The target is a Roadblock/LAMTOR2 domain-containing protein from bdelloid rotifers, possibly a single domain of a longer chain. Its binding site comprises an exposed strand edge, helices on either side and the adjoining loops. The binder is a 68-residue miniprotein.

Target sequence: MTLPQLFAHIDGIEAVLVLDKDGTPILKLPTAEIVDQLDLQTIIPSAQTLQDQSQRTNLKKLKTIVTYWSARQIITYNVPPLVFIIAADTTVNTGALLNLYTDFQTIATENFTNKS

Starting binder sequence: PSPAEIAARFANPDAVPPIPADEREAAEFLREEARRLFGARLRRVIFVPEDPDGEPLELNLPAERRRR

Structure prediction before any mutation:
Amino acid sequence: MTLPQLFAHIDGIEAVLVLDKDGTPILKLPTAEIVDQLDLQTIIPSAQTLQDQSQRTNLKKLKTIVTYWSARQIITYNVPPLVFIIAADTTVNTGALLNLYTDFQTIATENFTNKS
Amino acid sequence: PSPAEIAARFANPDAVPPIPADEREAAEFLREEARRLFGARLRRVIFVPEDPDGEPLELNLPAERRRR
Repeated sequence: MTLPQLFAHIDGIEAVLVLDKDGTPILKLPTAEIVDQLDLQTIIPSAQTLQDQSQRTNLKKLKTIVTYWSARQIITYNVPPLVFIIAADTTVNTGALLNLYTDFQTIATENFTNKS
Repeated sequence: PSPAEIAARFANPDAVPPIPADEREAAEFLREEARRLFGARLRRVIFVPEDPDGEPLELNLPAERRRR
């Protein structure tokens, strides 16, 4: 499954943002304007701080952080070397969004691992 | 847990699993940190730890506070 196909696969996804290992946006769907209007990058430093703090506890690394807001839920997926961020309507089943992690692992592997 | 089991947990908000006792202190700390970092508009947070054995560990924390 490709990233644009997510919008057809799950009704209610509003935006997808992909960051590289340096935190640079490498993909903004459906458009950069829509992604930027959602202000998703303000969440990234806080999610990174939580990731670092969790590593100092017996919970260790977090693979995913879900935050719920009044208008939307925002999910950050740590799939080294990439970070995937989804903004979705609050009515979308969060578990269905969490299940996307394995699809993101495949996308990351294909972009950073040569296959024989 | 299977993708169907994960989706079912979030379809029923009353089916929140208990946090294991040995993880409860860390989970409450991180929840309080999330509230500090994201601010008062944050309604709910879920932490999904990376399990070194390949199984995700779900922490659905809708308001549980530490009790002893």

In the starting design, binder strand 1 pairs through backbone hydrogen bonds with target K61 to Y68. Binder helix 2 lies along target I43 to L59, and binder helix 1 meets target N93 to N99. All structures, and every gain, loss or lack of change described here, are computed rather than measured. Each swap is made in the binder and compared with the current lead, initially the starting design.

## Trial 1: L59R

Binder L59, in strand 2, rests against the target's own L59. Replacing it with arginine is predicted to be tolerated, and the lead is unchanged. The arginine finds no stable partner, which suggests that this hydrophobic contact is dispensable.

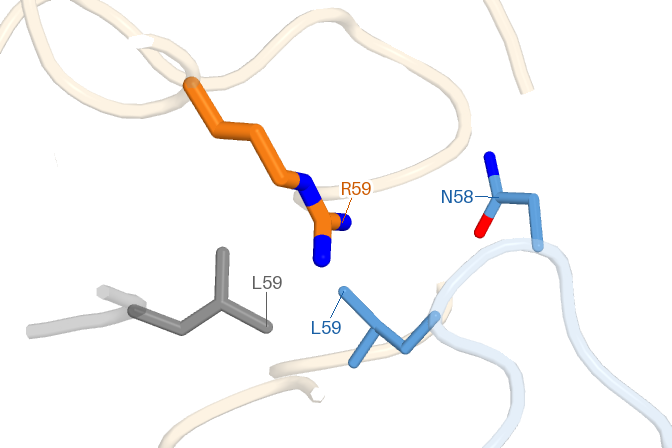
L59R near target N58 and L59, with the old binder overlaid on the new pose; the old side chain is gray, the new one orange and target residues blue. Here and below, any dashes link polar atoms that lie close in one sampled model; some don't hold up in repeat predictions, and the text doesn't count them.

## Trial 2: V48A

Binder V48, in strand 1, forms backbone hydrogen bonds with target K63 and T64 and also packs against them and L98. With alanine here, the modelled interaction gets weaker, and the swap is dropped. The hydrogen bonds survive but the packing disappears, so strand pairing probably needs a side chain that fills the adjacent space.

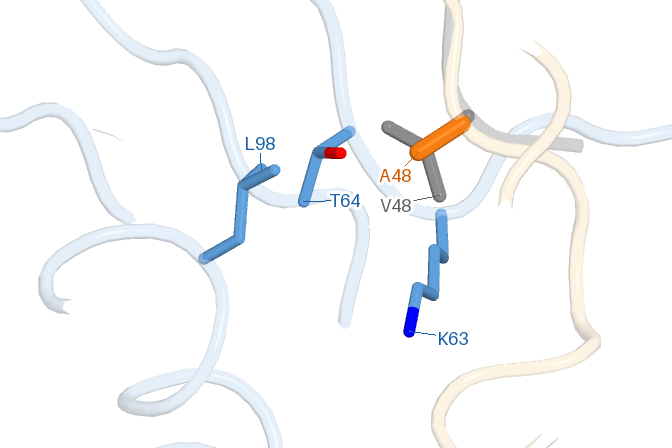
V48A with target K63, T64 and L98.

## Trial 3: D22S and F38S

Both swaps lie in binder helix 2, where D22 makes a backbone hydrogen bond to target N58 and F38 contacts target I43, S46, L50, T67 and W69. The modelled interface holds about level, so the lead stays. Binder S22 only grazes target N58, and S38 retains only target W69. New contacts from binder V45 to target I65 and T67 may offset the missing ring.

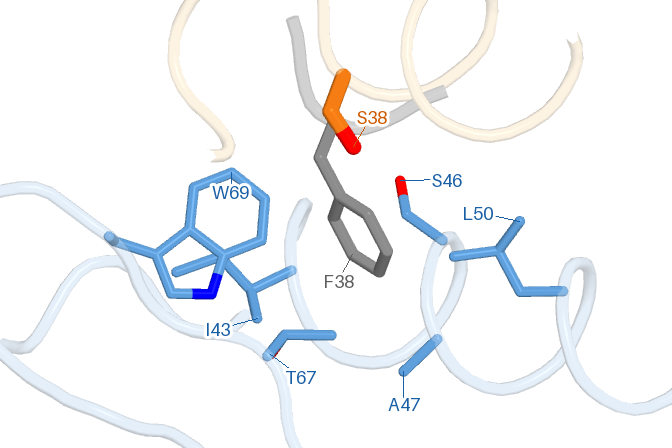
F38S with target I43, S46, L50, T67 and W69.

## Trial 4: E50H

Binder E50, in the loop after strand 1, lies against target K61 and pairs with its backbone. Histidine is predicted to be tolerated but does not displace the lead. It keeps the backbone bond and shifts its packing to target K63. A negative charge thus seems unnecessary here, despite the nearby lysines.

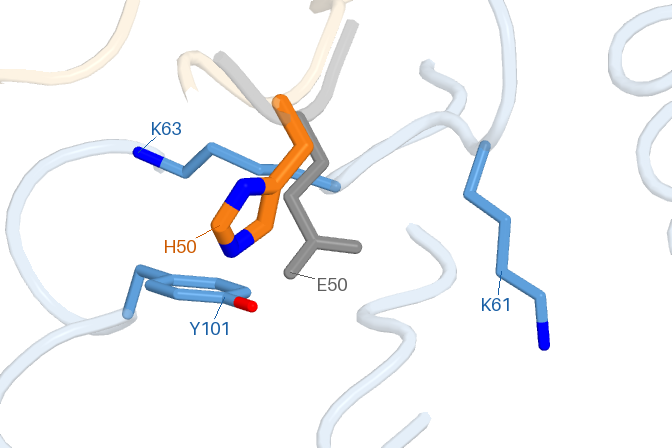
E50H with target K61, K63 and Y101.

## Trial 5: F10N and R43H

Binder F10, in helix 1, covers target T94, G95 and L98. Binder R43, in strand 1, pairs with the backbone of target Y68 and touches Y68 and W69. Together the swaps leave the modelled interaction much as it was, and neither is kept. Binder N10 has no lasting contact, while H43 keeps the backbone bond and meets target W69 and S70. Gains along binder helix 2, at target S46 and T57, may balance the losses.

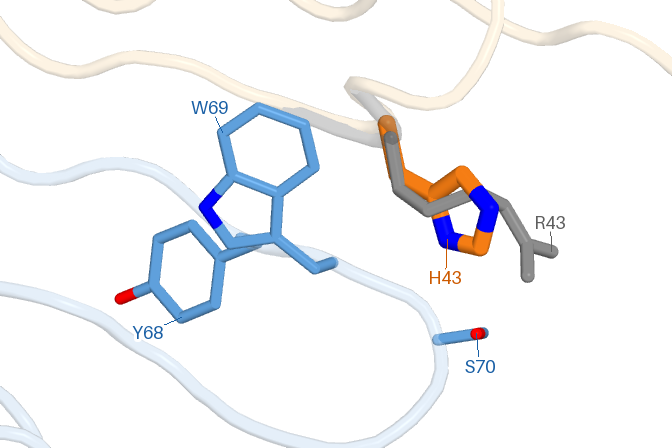
R43H with target Y68, W69 and S70.

## Trial 6: F38L and P49L

Binder F38 bridges the target's I43–L50 helical surface and T67 and W69, while binder P49, in strand 1, touches target L62. The pair is predicted to be damaging and is discarded. Binder L38 loses target L50 and T67, and L49 adds target L59. Since serine at position 38 is tolerated in trial 3, losing proline's backbone constraint may be the larger cost, although neither swap is tested alone.

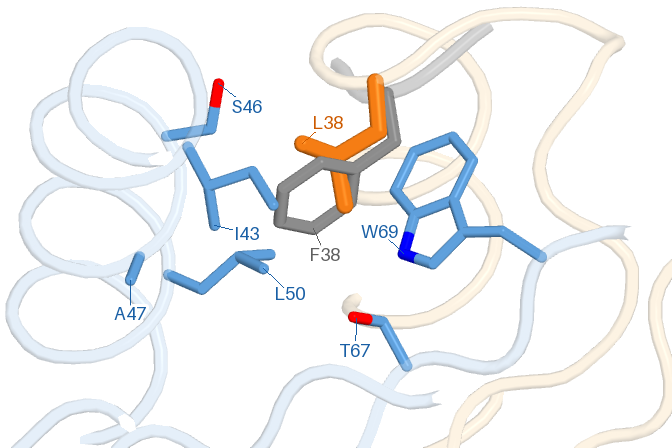
F38L with target I43, S46, L50, T67 and W69.

## Trial 7: A34R and R41Q

Binder A34, in helix 2, sits against target L50, and binder R41, in the following loop, leans on target W69. The modelled interface deteriorates, leaving the lead in place. Binder R34 has no persistent contact, Q41 keeps target W69 and adds a backbone bond to S70, and the binder shifts position. A long, charged side chain plausibly fits poorly where alanine meets leucine, but the effects cannot be separated.

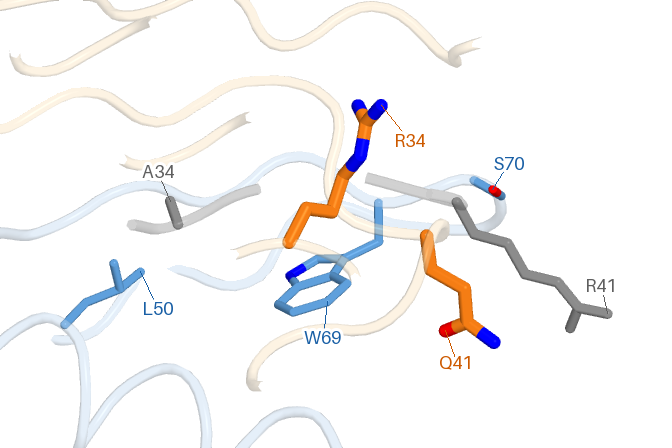
A34R and R41Q with target L50, W69 and S70.

## Trial 8: E33Q

Binder E33, in helix 2, makes only marginal contact with target L50. The swap to glutamine is expected to enhance affinity, and this design becomes the current lead. Binder Q33 lies against target Q53, binder F29 and L30 gain target T57, and binder L37 gains a backbone hydrogen bond to target S46. A neutral amide may let the helix settle better on this uncharged surface. That apparently outweighs the lost contacts of binder I6, F10 and D22 with target G95, L98 and N58, respectively.

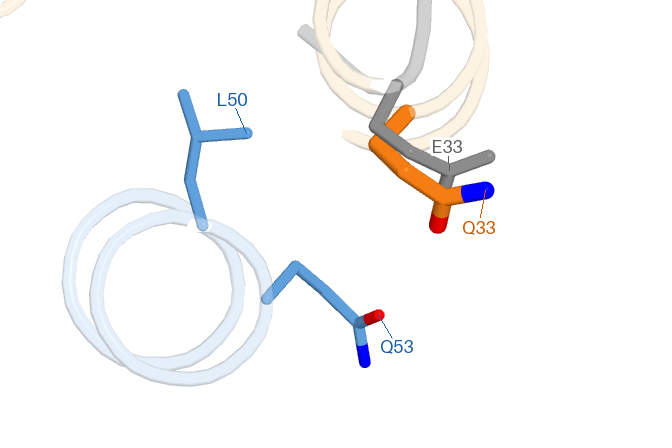
E33Q with target L50 and Q53.

## Trial 9: R41K

Binder R41 still rests on target W69 in the current lead. Lysine makes no appreciable difference to the modelled interaction and is not adopted. It keeps the same contact, probably because either long, positive side chain can lie against the tryptophan ring.

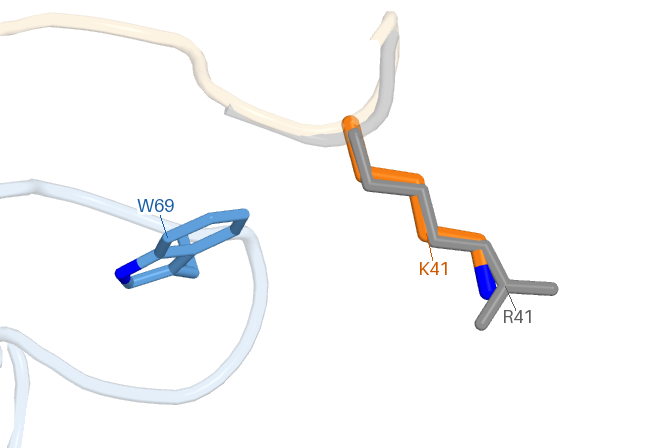
R41K with target W69.

## Trial 10: L30Y and R44K

Binder L30, in helix 2, contacts target Q53, S54, T57 and L59. Binder R44, in strand 1, lies against target Y68 and pairs with its backbone. This combination is expected to reduce affinity and is set aside. Binder K44 preserves arginine's contacts. Y30 gains a hydrogen bond to target T57 but loses Q53 and S54, and binder A26 and F29 lose packing too. The bulkier tyrosine is therefore the likelier cause, perhaps by unseating the helix.

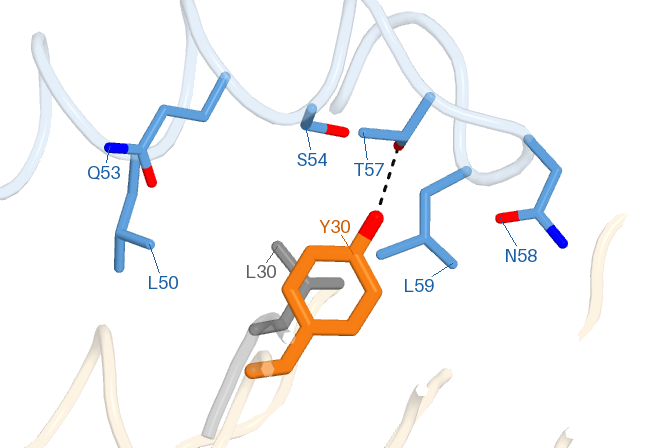
L30Y with target Q53, S54, T57 and L59.

## Trial 11: I46D

Binder I46, in strand 1, pairs with the backbone of target V66 and packs against V66 and Y68. The modelled interaction gets weaker with aspartate, so the lead stands. The backbone bond persists, but a hydrogen bond to target Y68 replaces the packing. It probably cannot repay the cost of putting a charge on this hydrophobic patch.

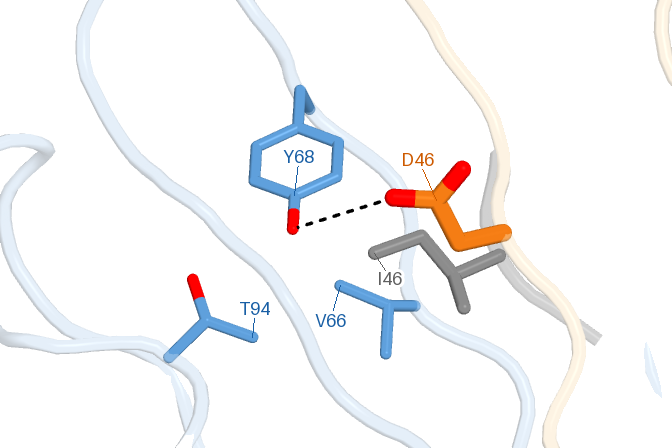
I46D with target V66, Y68 and T94.

## Trial 12: L57I

Binder L57, in strand 2, touches target L59. Isoleucine is predicted to be damaging and is not carried forward. It still touches target L59, but binder F47 loses that residue and gains target I65. The different branching may disturb local packing, though the contacts offer no firm explanation.

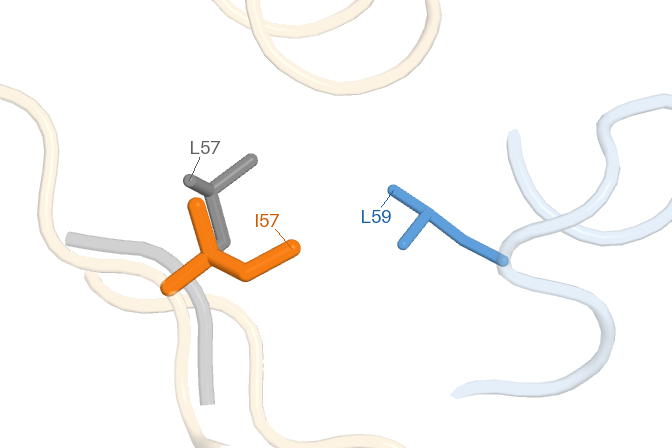
L57I with target L59.

## Trial 13: L57F

The same binder leucine, beside target L59, now becomes phenylalanine. The modelled interface deteriorates, and leucine is retained. The ring keeps the contact, yet binder F47 again loses target L59, and binder L30 loses target T57. Both variants suggest that leucine's shape matters here beyond its hydrophobicity.

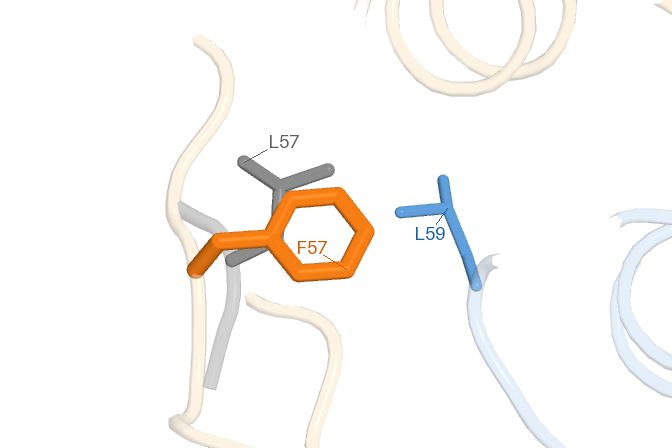
L57F with target L59.

## Trial 14: V48K and P49N

Binder V48 packs against target K63, T64 and L98, while binder P49 only brushes the target's L59–K63 stretch in the current lead. The modelled interaction gets much weaker, and both swaps are rejected. Binder K48 keeps the backbone bonds but loses the packing, as alanine does. Binder N49 touches target K60 and L62 and hydrogen-bonds to the L59 backbone. Lost packing, a positive charge near target K63 and removal of the proline may all contribute.

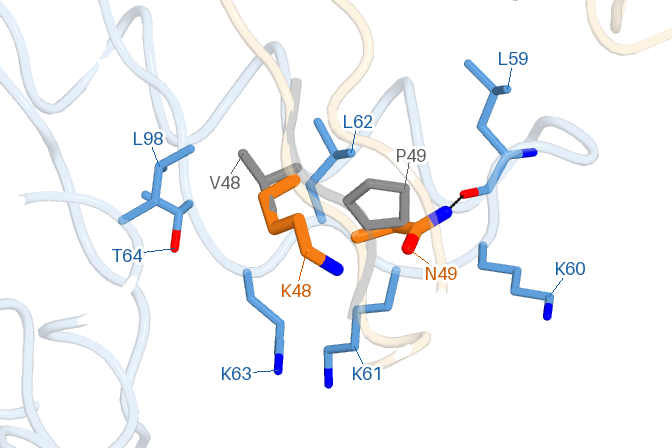
V48K and P49N with target L59, K60, L62, K63, T64 and L98.

## Trial 15: V48Y and E50Y

Binder V48 occupies the space by target K63, T64 and L98, and binder E50 touches target K61 and K63. The two tyrosines are expected to reduce affinity, so the lead is kept. Both preserve their backbone bonds. Binder Y48 contacts target T64, V66 and L98, while Y50 spreads over target K61 to K63 and hydrogen-bonds to Y101 and the N78 backbone. However, binder I46 loses its packing with target V66, so the added bulk may disrupt the existing fit.

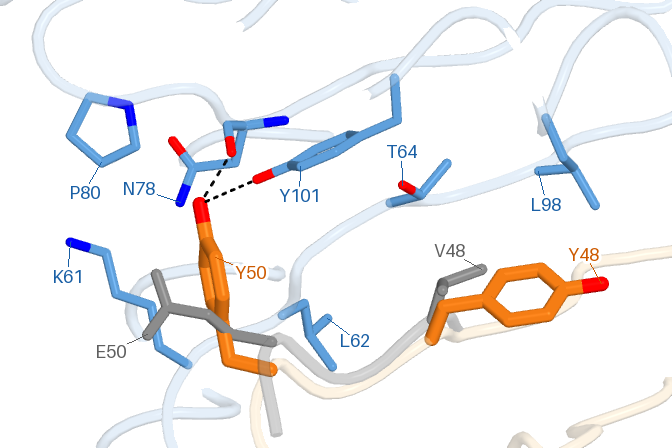
V48Y and E50Y with target K61, L62, T64, N78, L98 and Y101.

## Trial 16: F10Y and E23K

In the current lead, binder F10 in helix 1 has no consistent target contact, and binder E23 in helix 2 only skims target N58. The modelled interface improves, and the design becomes the new lead. Binder Y10 covers target T94, G95 and L98, and K23 lies along target N58 and L59. Binder I6 gains target G95 and N99, and binder P3 forms a backbone hydrogen bond to N99. Tyrosine may help reseat helix 1, and lysine's long chain may suit the target loop, but neither can be credited alone.

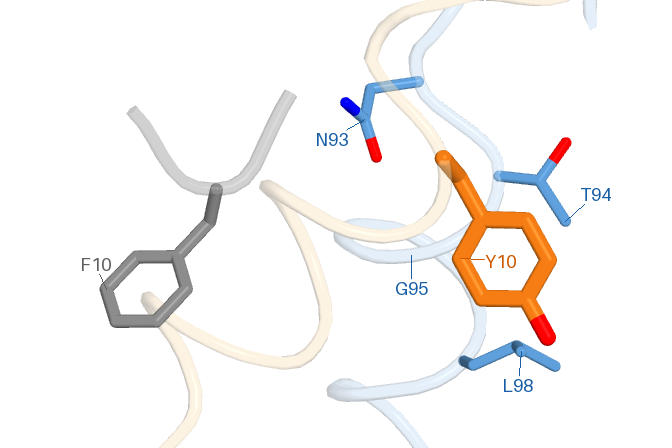
F10Y with target N93, T94, G95 and L98, the old binder overlaid on the new pose.

## The resulting design

The best design carries F10Y, E23K and E33Q. Its modelled interaction is much stronger than that of the starting design, and its interface is predicted with confidence.

Final binder sequence: PSPAEIAARYANPDAVPPIPADKREAAEFLREQARRLFGARLRRVIFVPEDPDGEPLELNLPAERRRR

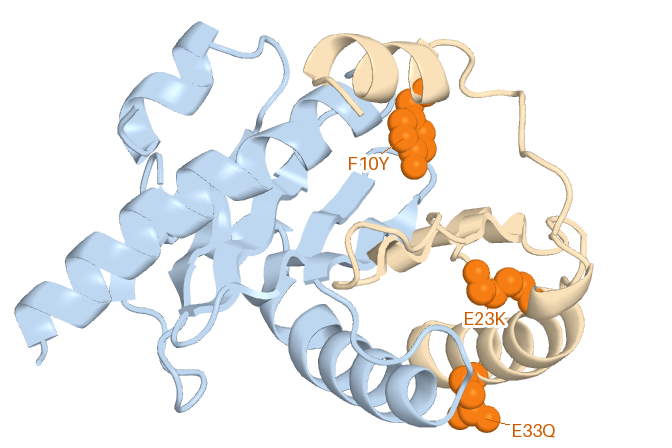
The final complex, with the target pale blue, the binder pale orange and side chains that differ from the start as orange spheres.

## What this target wants from a binder

The predictions favor a binder strand that pairs with target K61 to Y68 and backs that pairing with compact hydrophobic side chains. Binder I46 suits target V66 and Y68, and binder V48 suits target K63, T64 and L98. Alanine at 48 and aspartate at 46 are each unfavorable. Lysine or tyrosine at 48 and replacements of P49 are also best avoided, though that evidence comes from paired swaps.

Along binder helix 2, the predictions favor neutral glutamine at 33, facing target Q53. Designs with tyrosine at 30 or arginine at 34 fare worse, which argues for keeping leucine and alanine there. Target L59 is best met by leucine at binder position 57, rather than isoleucine or phenylalanine. Binder Y10, over target T94, G95 and L98, and binder K23, beside target N58 and L59, are favored as a pair.

Binder positions 41, 50 and 59 each accept the single swap tried alone there. Overall, the predictions favor close fit along the strand and helices over extra bulk or hydrogen bonds gained at the expense of packing.